Substitutions in a nanobody against an archaeal nucleotidyltransferase domain-containing protein

The target was a nucleotidyltransferase domain-containing protein from Archaea: MQIIRDTVINEARKEGVKVKDIILFGSRARGDYKEDSDWDLLIVVGSSPDRESVRRLQYRIYRALSRNRIYCDIIVVSEEYYVKYKNIVGTIAYYAHQEGKRVE

The starting nanobody, numbered sequentially along its chain, was: EVQLVESGGGVVQPGGSLRLSCAASGFTLGDYIMYWYRQAAGIERELIATIYGRNKTYYVDSVKGRFTISRDNSENTMYLQMNSLRAEDTGLYYCARIDVLRGEPDYWGQGTLVTVSS

Here is the predicted structure of the unmutated complex.
């Protein structure tokens, strides 16, 4: 978990993106994963970054973690989206909120 | 130009099946979180299914086990397979791309009507 947190923070700094929270969700958070299951990361960001900054950030984090053999689906959401949708059943934010584990 | 076009709606008896399609243009569907919504007359749109990442999915309880969301990236099309249809499934079905950075859907299709009646 430490390598995930350090990678996300470092790459976000390079893109000028403020990270508000990092949440592990999906099978790895629930404990029902297989050894070849991907990790699911929800990265909650502030400062309303544009889409191209977010796409670059996603690629950079993916590449950096893959060099350490950690393969993630990386989803970057605004704090506004997360707060709005975390209680709406069926959304990624809802499941991250309900079953997610903060990456501290 | 981003567009989403739903199709496959129709009239079906309870217990029947339909497969809805959502053809996307102007973006790569597989790069986004995609949703299916439905709307019965006089009520707000209801999120029913989500697909993201490497075909990871979520469903609301009312459709779980009966509906399957999927996609075909070679055709840039998302699907909703609806089985064991019930009268309460009647409504207008929309696919949507949500702007998770702004907290709002940024593109919707026109909707396709599903009517389940005896």
């Amino acid at each position: 978990m430490q390598i995930i947190r350090d990678t996300v923070i470092n790459e976000a700094r390079k893109e000028g993106v403020k990270v508000k929270d990092i949440i592990l969700f999906g099978s790895r958070a629930r404990g029902d994963y297989k050894e070849d299951s991907d990790w699911d990361l929800l990265i909650v960001v502030g400062s309303s970054p544009d889409r191209e900054s977010v796409r670059r950030l996603q690629y950079r984090i993916y590449r950096a973690l893959s060099r350490n053999r950690i393969y993630c689906d990386i989803i970057v959401v605004s704090e506004e989206y997360y707060v709005k949708y975390k209680n709406i059943v069926g959304t990624i934010a809802y499941y991250a909120h309900q079953e997610g584990k903060r990456v501290e | 130009e981003v567009q989403l076009v739903e199709s496959g709606g129709g009239v079906v008896q309870p217990g029947g099946s339909l497969r809805l399609s959502c053809a996307a243009s102007g973006f790569t569907l597989g790069d986004y979180i995609m949703y299916w919504y439905r709307q019965a007359a006089g009520i707000e749109r209801e999120l029913i299914a989500t697909i993201y990442g490497r075909n990871k999915t979520y469903y609301v309880d009312s459709v779980k086990g009966r509906f399957t969301i999927s996609r075909d990236n070679s055709e840039n099309t998302m699907y909703l397979q609806m089985n064991s249809l019930r009268a309460e499934d009647t409504g207008l079905y929309y696919c949507a791309r949500i702007d998770v950075l702004r907290g709002e859907p940024d593109y919707w299709g026109q909707g396709t009507l599903v009517t389940v009646s005896s």

All structures and binding effects described here were computed, not measured, and however plausible they remain predictions.

The first step combined p.Thr50Gln in CDR2 with p.Arg97Gln in CDR3, and predicted affinity decreased. Gln50 kept the threonine's hydrogen bond to the backbone of target Gly90 but rested against Thr91 instead of Ile92, and nanobody Tyr58 also lost Ile92. Gln97 removed a positive charge near target Arg51 without forming a lasting contact. Any relief of repulsion was apparently outweighed, although the two effects could not be separated.

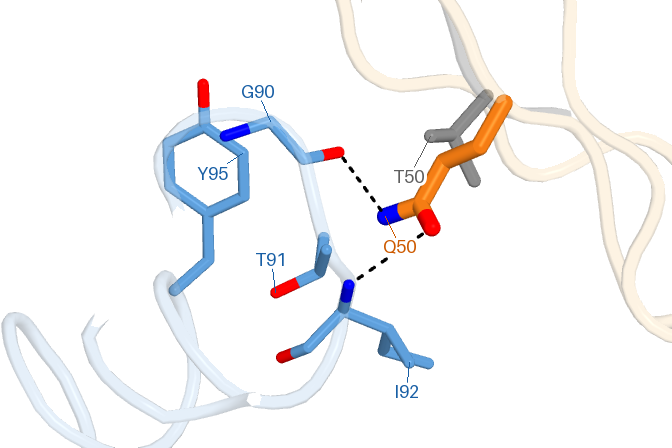
Position 50 in p.Thr50Gln, with the old side chain gray, the new one orange, and target Gly90, Thr91, Ile92 and Tyr95 blue. In every panel, a dashed line is a polar contact in that particular model; the text follows the consensus of the predictions, so the two can differ.

Again from the starting sequence, p.Val100Thr and p.Ala103's introduction by p.Gly103Ala, both in CDR3, improved predicted binding. Threonine has nearly the shape of valine, and it stayed against target Val77 and Tyr81 while its hydroxyl bonded to the Val76 backbone. Its main chain also paired with that of target Ser78. Ala103 gained contact with target Glu80 and kept a backbone hydrogen bond to Lys84, though not to Tyr85. The pair shared the credit, and this design became the parent.

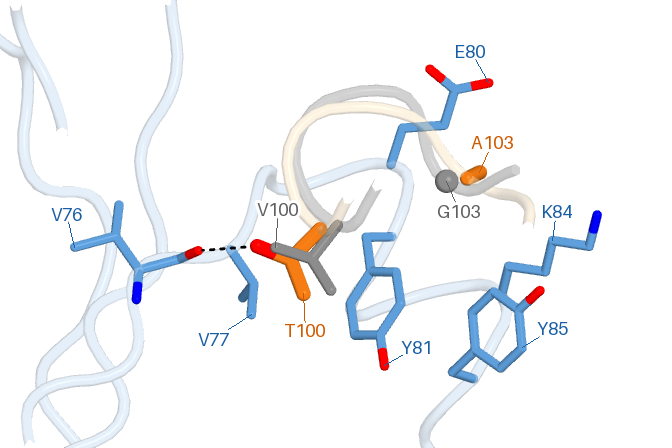
The substitutions p.Val100Thr and p.Gly103Ala beside target Val76, Val77, Glu80, Tyr81, Lys84 and Tyr85.

In CDR2, p.Arg54Tyr left predicted binding essentially unchanged. Arg54 had formed a salt bridge with target Asp38 and a backbone hydrogen bond to Asp73, whereas the tyrosine only grazed Asp73. The contacts did not explain why these losses cost so little. The parent was retained.

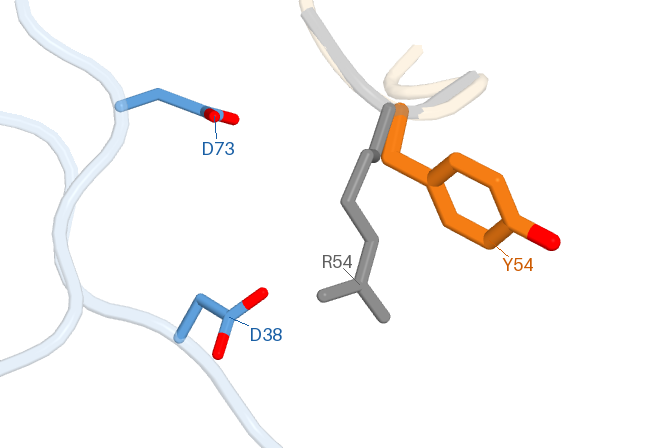
The site of p.Arg54Tyr, with target Asp38 and Asp73.

Pairing p.Lys56Arg in CDR2 with p.Thr100Tyr was predicted to be harmful. Arg56 preserved the salt bridges to target Asp40 and Asp73 and bonded to the Ser37 backbone, but brought its charge close to target Arg30. Tyr100 lay against target Val76 without the threonine's hydrogen bond, and nanobody Ile98 lost touch with target Tyr81. Either substitution could have been responsible.

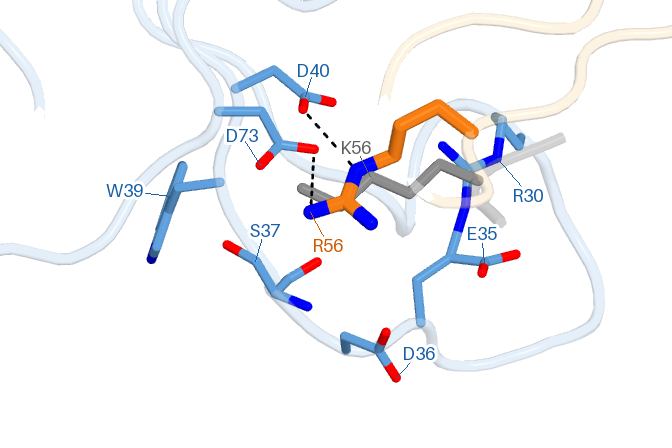
A view of p.Lys56Arg among target residues including Arg30, Ser37, Asp40 and Asp73.

On its own, p.Thr100Leu reduced predicted binding. Leucine still met target Val77 and Tyr81 and kept the main-chain pairing with Ser78, but it had no hydroxyl to offer the Val76 backbone. This suggested that a larger nonpolar side chain was a poor exchange for that hydrogen bond.

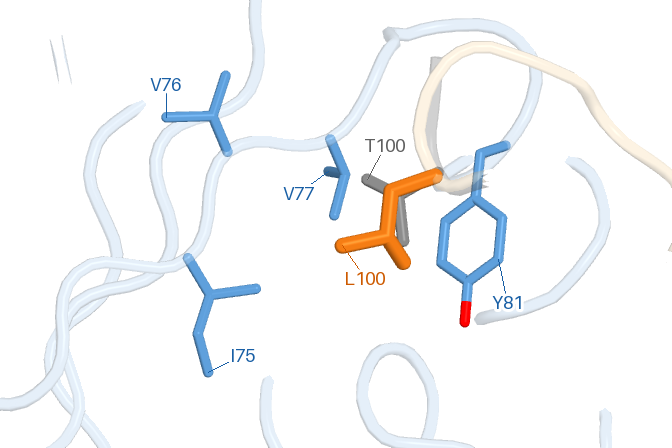
Target Ile75, Val76, Val77 and Tyr81 around p.Thr100Leu.

Predicted affinity also decreased when p.Ile98Val in CDR3 accompanied the reversion p.Thr100Val. The shorter Val98 no longer reached target Tyr81. Val100 kept its nonpolar contacts with target Val77 and Tyr81 but lost the hydrogen bonds to Val76 and Ser78. Both changes plausibly loosened the loop's hold on this surface.

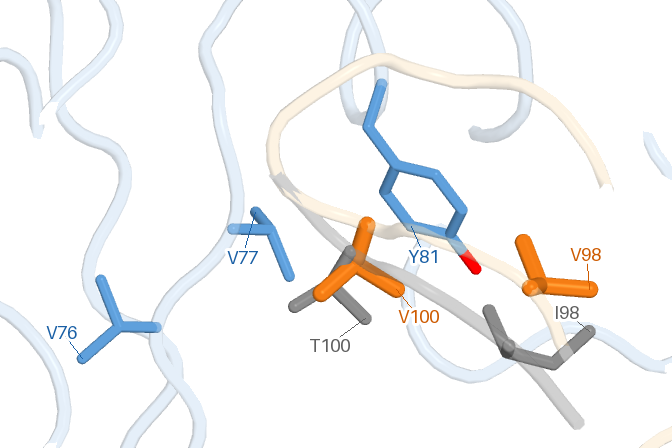
The pair p.Ile98Val and p.Thr100Val, with target Val76, Val77 and Tyr81.

The next step, p.Ile98Met, increased predicted affinity. Isoleucine had touched only target Tyr81, while methionine lay against both Tyr81 and Tyr85, a helical turn apart. Its long, flexible chain and polarizable sulfur probably suited these aromatic rings. The gain came even though nanobody Tyr35 lost its hydrogen bond to target Tyr81, and both it and nanobody Leu47 parted from target Thr91. Met98 was carried forward in the new parent.

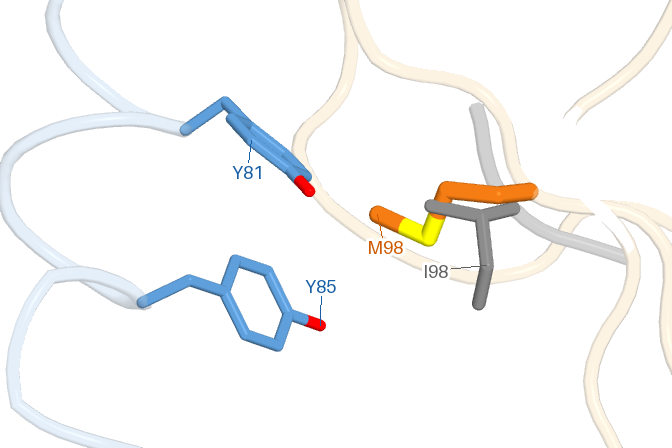
The substitution p.Ile98Met next to target Tyr81 and Tyr85.

On that background, p.Thr100Leu with p.Arg102His was predicted to be harmful. His102 took a positive charge in CDR3 away from target Arg51 but made only glancing contact, and Leu100 again gave up the bond to the target's Val76 backbone. Since leucine alone had been unfavorable, it may have accounted for the result, leaving the histidine's own effect unknown.

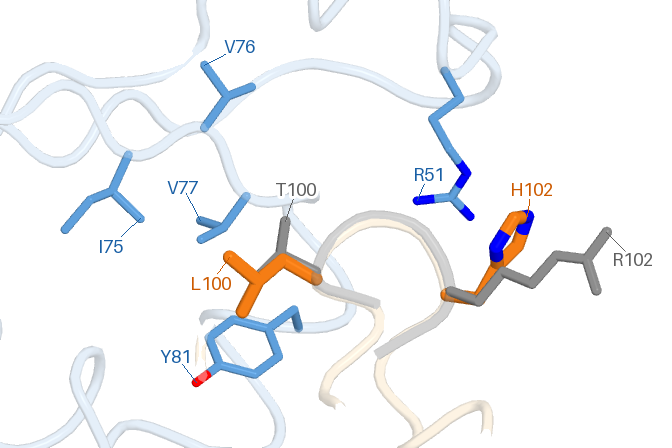
Target Arg51, Ile75, Val76, Val77 and Tyr81 alongside p.Thr100Leu and p.Arg102His.

Predicted binding was reduced by p.Lys56Tyr together with p.Arg102Tyr. Tyr56 spread across target Phe25, Ile75 and Ile92 and hydrogen-bonded to Asp40, but the lysine's salt bridges to Asp40 and Asp73 were gone, as was the bond from nanobody Tyr52 to Asp40. Tyr102 merely brushed target Ser78 and Tyr81. Broader contact may have failed to replace charge pairing, although neither substitution was tested alone.

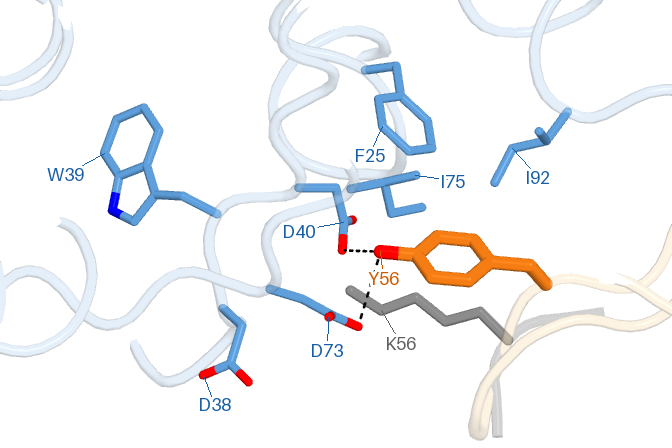
A close-up of p.Lys56Tyr with target residues including Phe25, Asp40, Asp73, Ile75 and Ile92.

In CDR1, p.Tyr32Gln was predicted to be harmless, with no real gain. Neither side chain held a persistent contact with the target in this background, which fitted the neutral result. The parent kept its tyrosine.

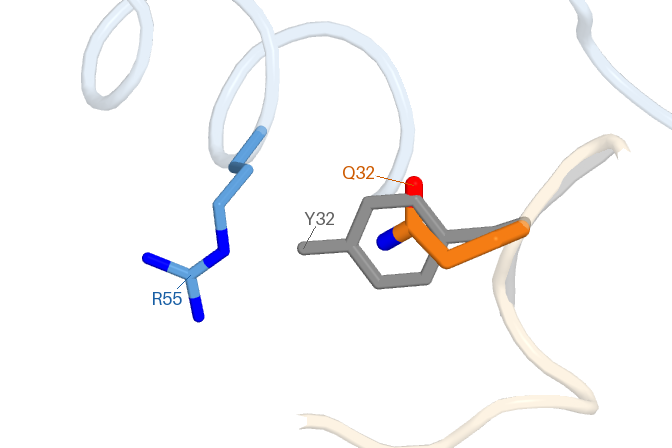
The site of p.Tyr32Gln, shown with target Arg55.

With p.Asp99Gln in CDR3, predicted affinity decreased. The aspartate had formed a salt bridge with Arg51 on a target helix, and the neutral amide scarcely reached that residue. Polarity alone seemed insufficient, perhaps because nanobody Arg97 and Arg102 also lay near target Arg51 and made a countercharge especially useful.

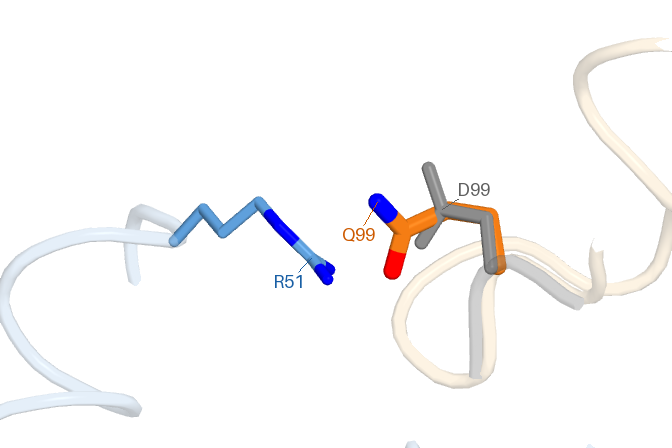
Target Arg51 beside p.Asp99Gln.

The substitution p.Thr100Phe sharply reduced predicted binding. Phenylalanine stayed against target Val77 but lost both the Tyr81 contact and the Val76 hydrogen bond, and neighboring nanobody Leu101 lost its backbone bond to target Ser78. The ring probably disturbed the seating of the loop along this target strand.

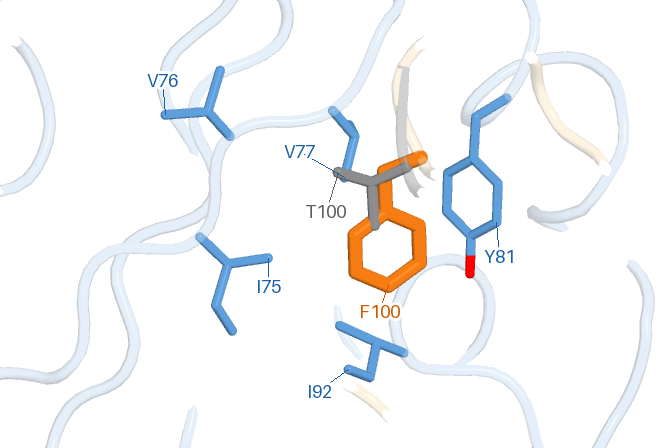
A view of p.Thr100Phe with target Ile75, Val76, Val77, Tyr81 and Ile92.

Combining p.Gly53Tyr in CDR2 with p.Thr100Trp was predicted to be very harmful. Where glycine had only skimmed target Asp73, Tyr53 leaned on Ile75. Trp100 remained against target Val77 and Tyr81 but lacked the Val76 bond and the main-chain pairing with Ser78. Elsewhere, nanobody Ile33 and Leu47 lost target Ile92 and Gly90, respectively. Bulk at position 100 was a likely cause, given the phenylalanine result, but Tyr53 may have contributed.

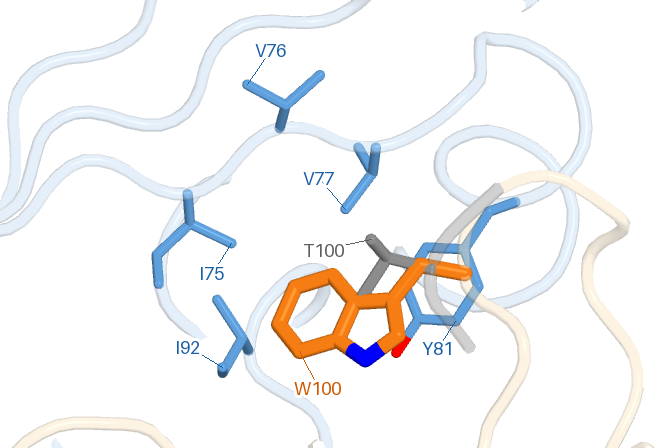
Target Ile75, Val76, Val77, Tyr81 and Ile92 around p.Thr100Trp.

The reversion p.Ala103Gly decreased predicted affinity. Glycine preserved the backbone hydrogen bonds that alanine made to target Lys84 and Tyr85 in this parent, but lost the contacts with Glu80 and Tyr81. This step isolated the methyl group, which presumably helped by filling space against the helix and perhaps by stiffening the loop.

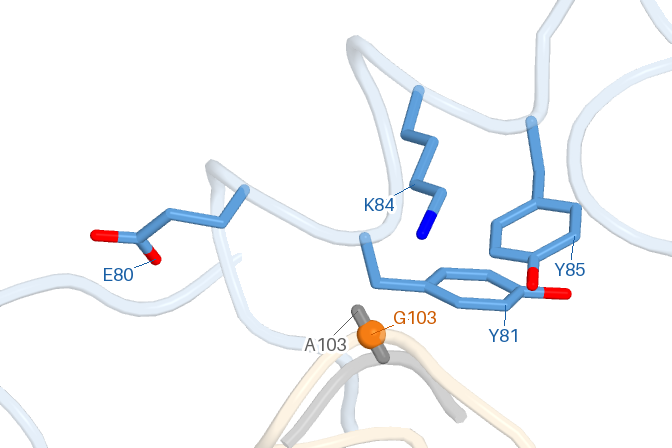
The substitution p.Ala103Gly beside target Glu80, Tyr81, Lys84 and Tyr85.

Tested alone, p.Lys56Arg reduced predicted binding. Lysine had bridged target Asp40 and Asp73, whereas arginine here paired only with Asp40. In the earlier double substitution it had reached both, but while approaching target Arg30. The larger guanidinium group therefore seemed harder to place in this acidic patch, despite carrying the same charge.

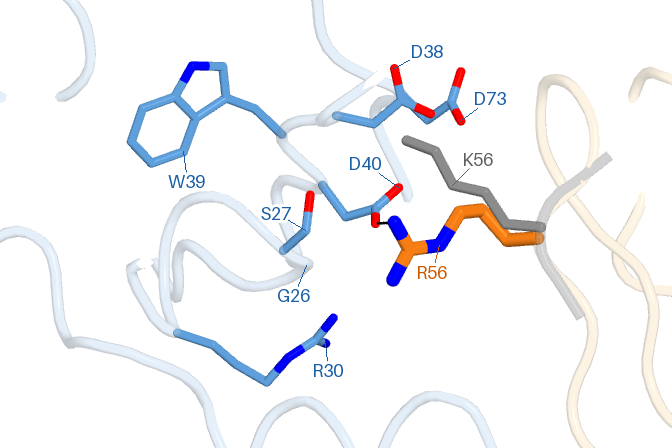
A close-up of p.Lys56Arg with target residues including Arg30, Asp38, Asp40 and Asp73.

A large decrease in predicted affinity followed p.Asp99Ile. Like glutamine, isoleucine forfeited the salt bridge and hardly met target Arg51, and nanobody Tyr52 also lost its hydrogen bond to target Asp40. The heavier penalty may have reflected the added cost of a branched hydrocarbon in such charged surroundings.

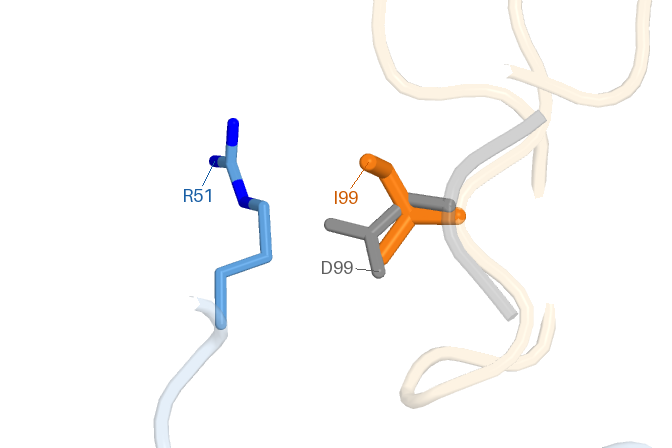
The site of p.Asp99Ile, with target Arg51.

The substitution p.Met98Tyr was predicted to be strongly harmful. Tyrosine retained contact with target Tyr81 and Tyr85 and even added a hydrogen bond to Tyr85, so the contacts did not explain the result. A rigid ring may simply have fitted poorly where methionine could bend.

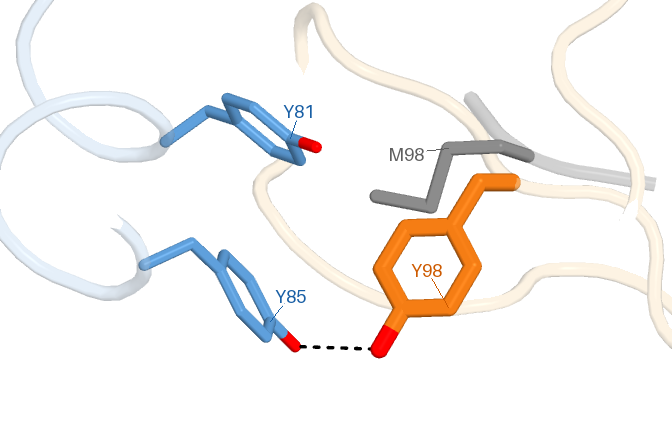
Target Tyr81 and Tyr85 alongside p.Met98Tyr.

In CDR3, p.Leu101Ile improved predicted binding. Leucine had rested on target Arg51 and Val54. Isoleucine left Arg51, kept Val54, and also nestled against target Ser48, Pro49, Val77 and Ser78, with its backbone bond to Ser78 intact. Branching nearer the main chain apparently matched this surface better. Elsewhere, nanobody Asp31 gained a salt bridge to target Arg55, and nanobody Tyr32 settled against target Arg51. The substitution was kept.

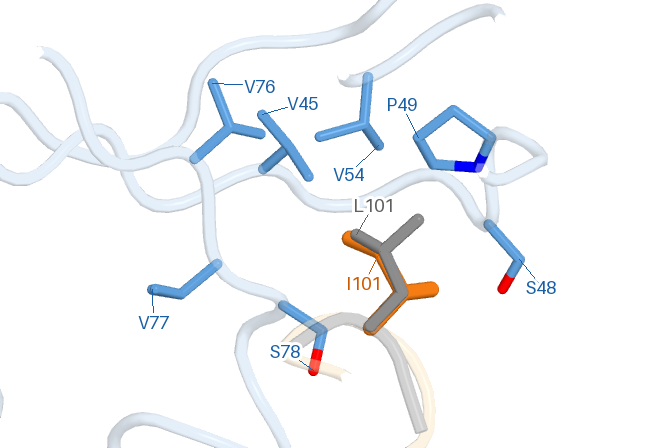
A view of p.Leu101Ile among target residues including Ser48, Pro49, Val54, Val77 and Ser78.

The best design overall thus carried p.Ile98Met, p.Val100Thr, p.Leu101Ile and p.Gly103Ala, all in CDR3. Its predicted binding was greatly improved over the start, and its interface was modelled with confidence.

Its sequence was: EVQLVESGGGVVQPGGSLRLSCAASGFTLGDYIMYWYRQAAGIERELIATIYGRNKTYYVDSVKGRFTISRDNSENTMYLQMNSLRAEDTGLYYCARMDTIRAEPDYWGQGTLVTVSS

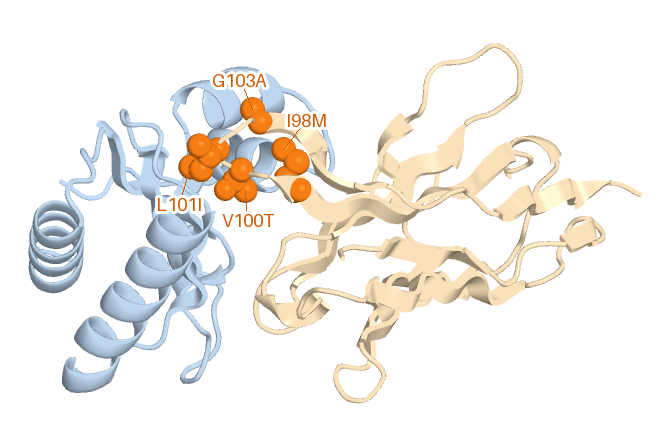
The whole final complex, with the target pale blue, the nanobody pale orange, and side chains that differ from the start as orange spheres.

Taken together, the predictions favored a CDR3 fitted closely to the target's Val76 to Ser78 strand and the helix bearing Tyr81 and Tyr85. On the nanobody, that meant a flexible methionine at 98 to span the two tyrosines, a small threonine at 100 to bond to the strand's backbone, a beta-branched isoleucine at 101, and alanine rather than glycine at 103. They also favored specific charge pairs, with nanobody Asp99 facing target Arg51 and nanobody Lys56 bridging target Asp40 and Asp73. Nanobody Ile33, Thr50, Tyr52 and Tyr58 covered the target surface around Gly90 and Ile92, although none was tested alone, while positions 32 and 54 each tolerated the one replacement tried.

The predictions argued against removing the negative charge at nanobody position 99, replacing the lysine at 56 even with arginine, and putting leucine or an aromatic ring at 100 or tyrosine at 98. For this target, they favored modest adjustments of shape that preserved the key salt bridges and backbone hydrogen bonds over large side chains that merely offered more surface.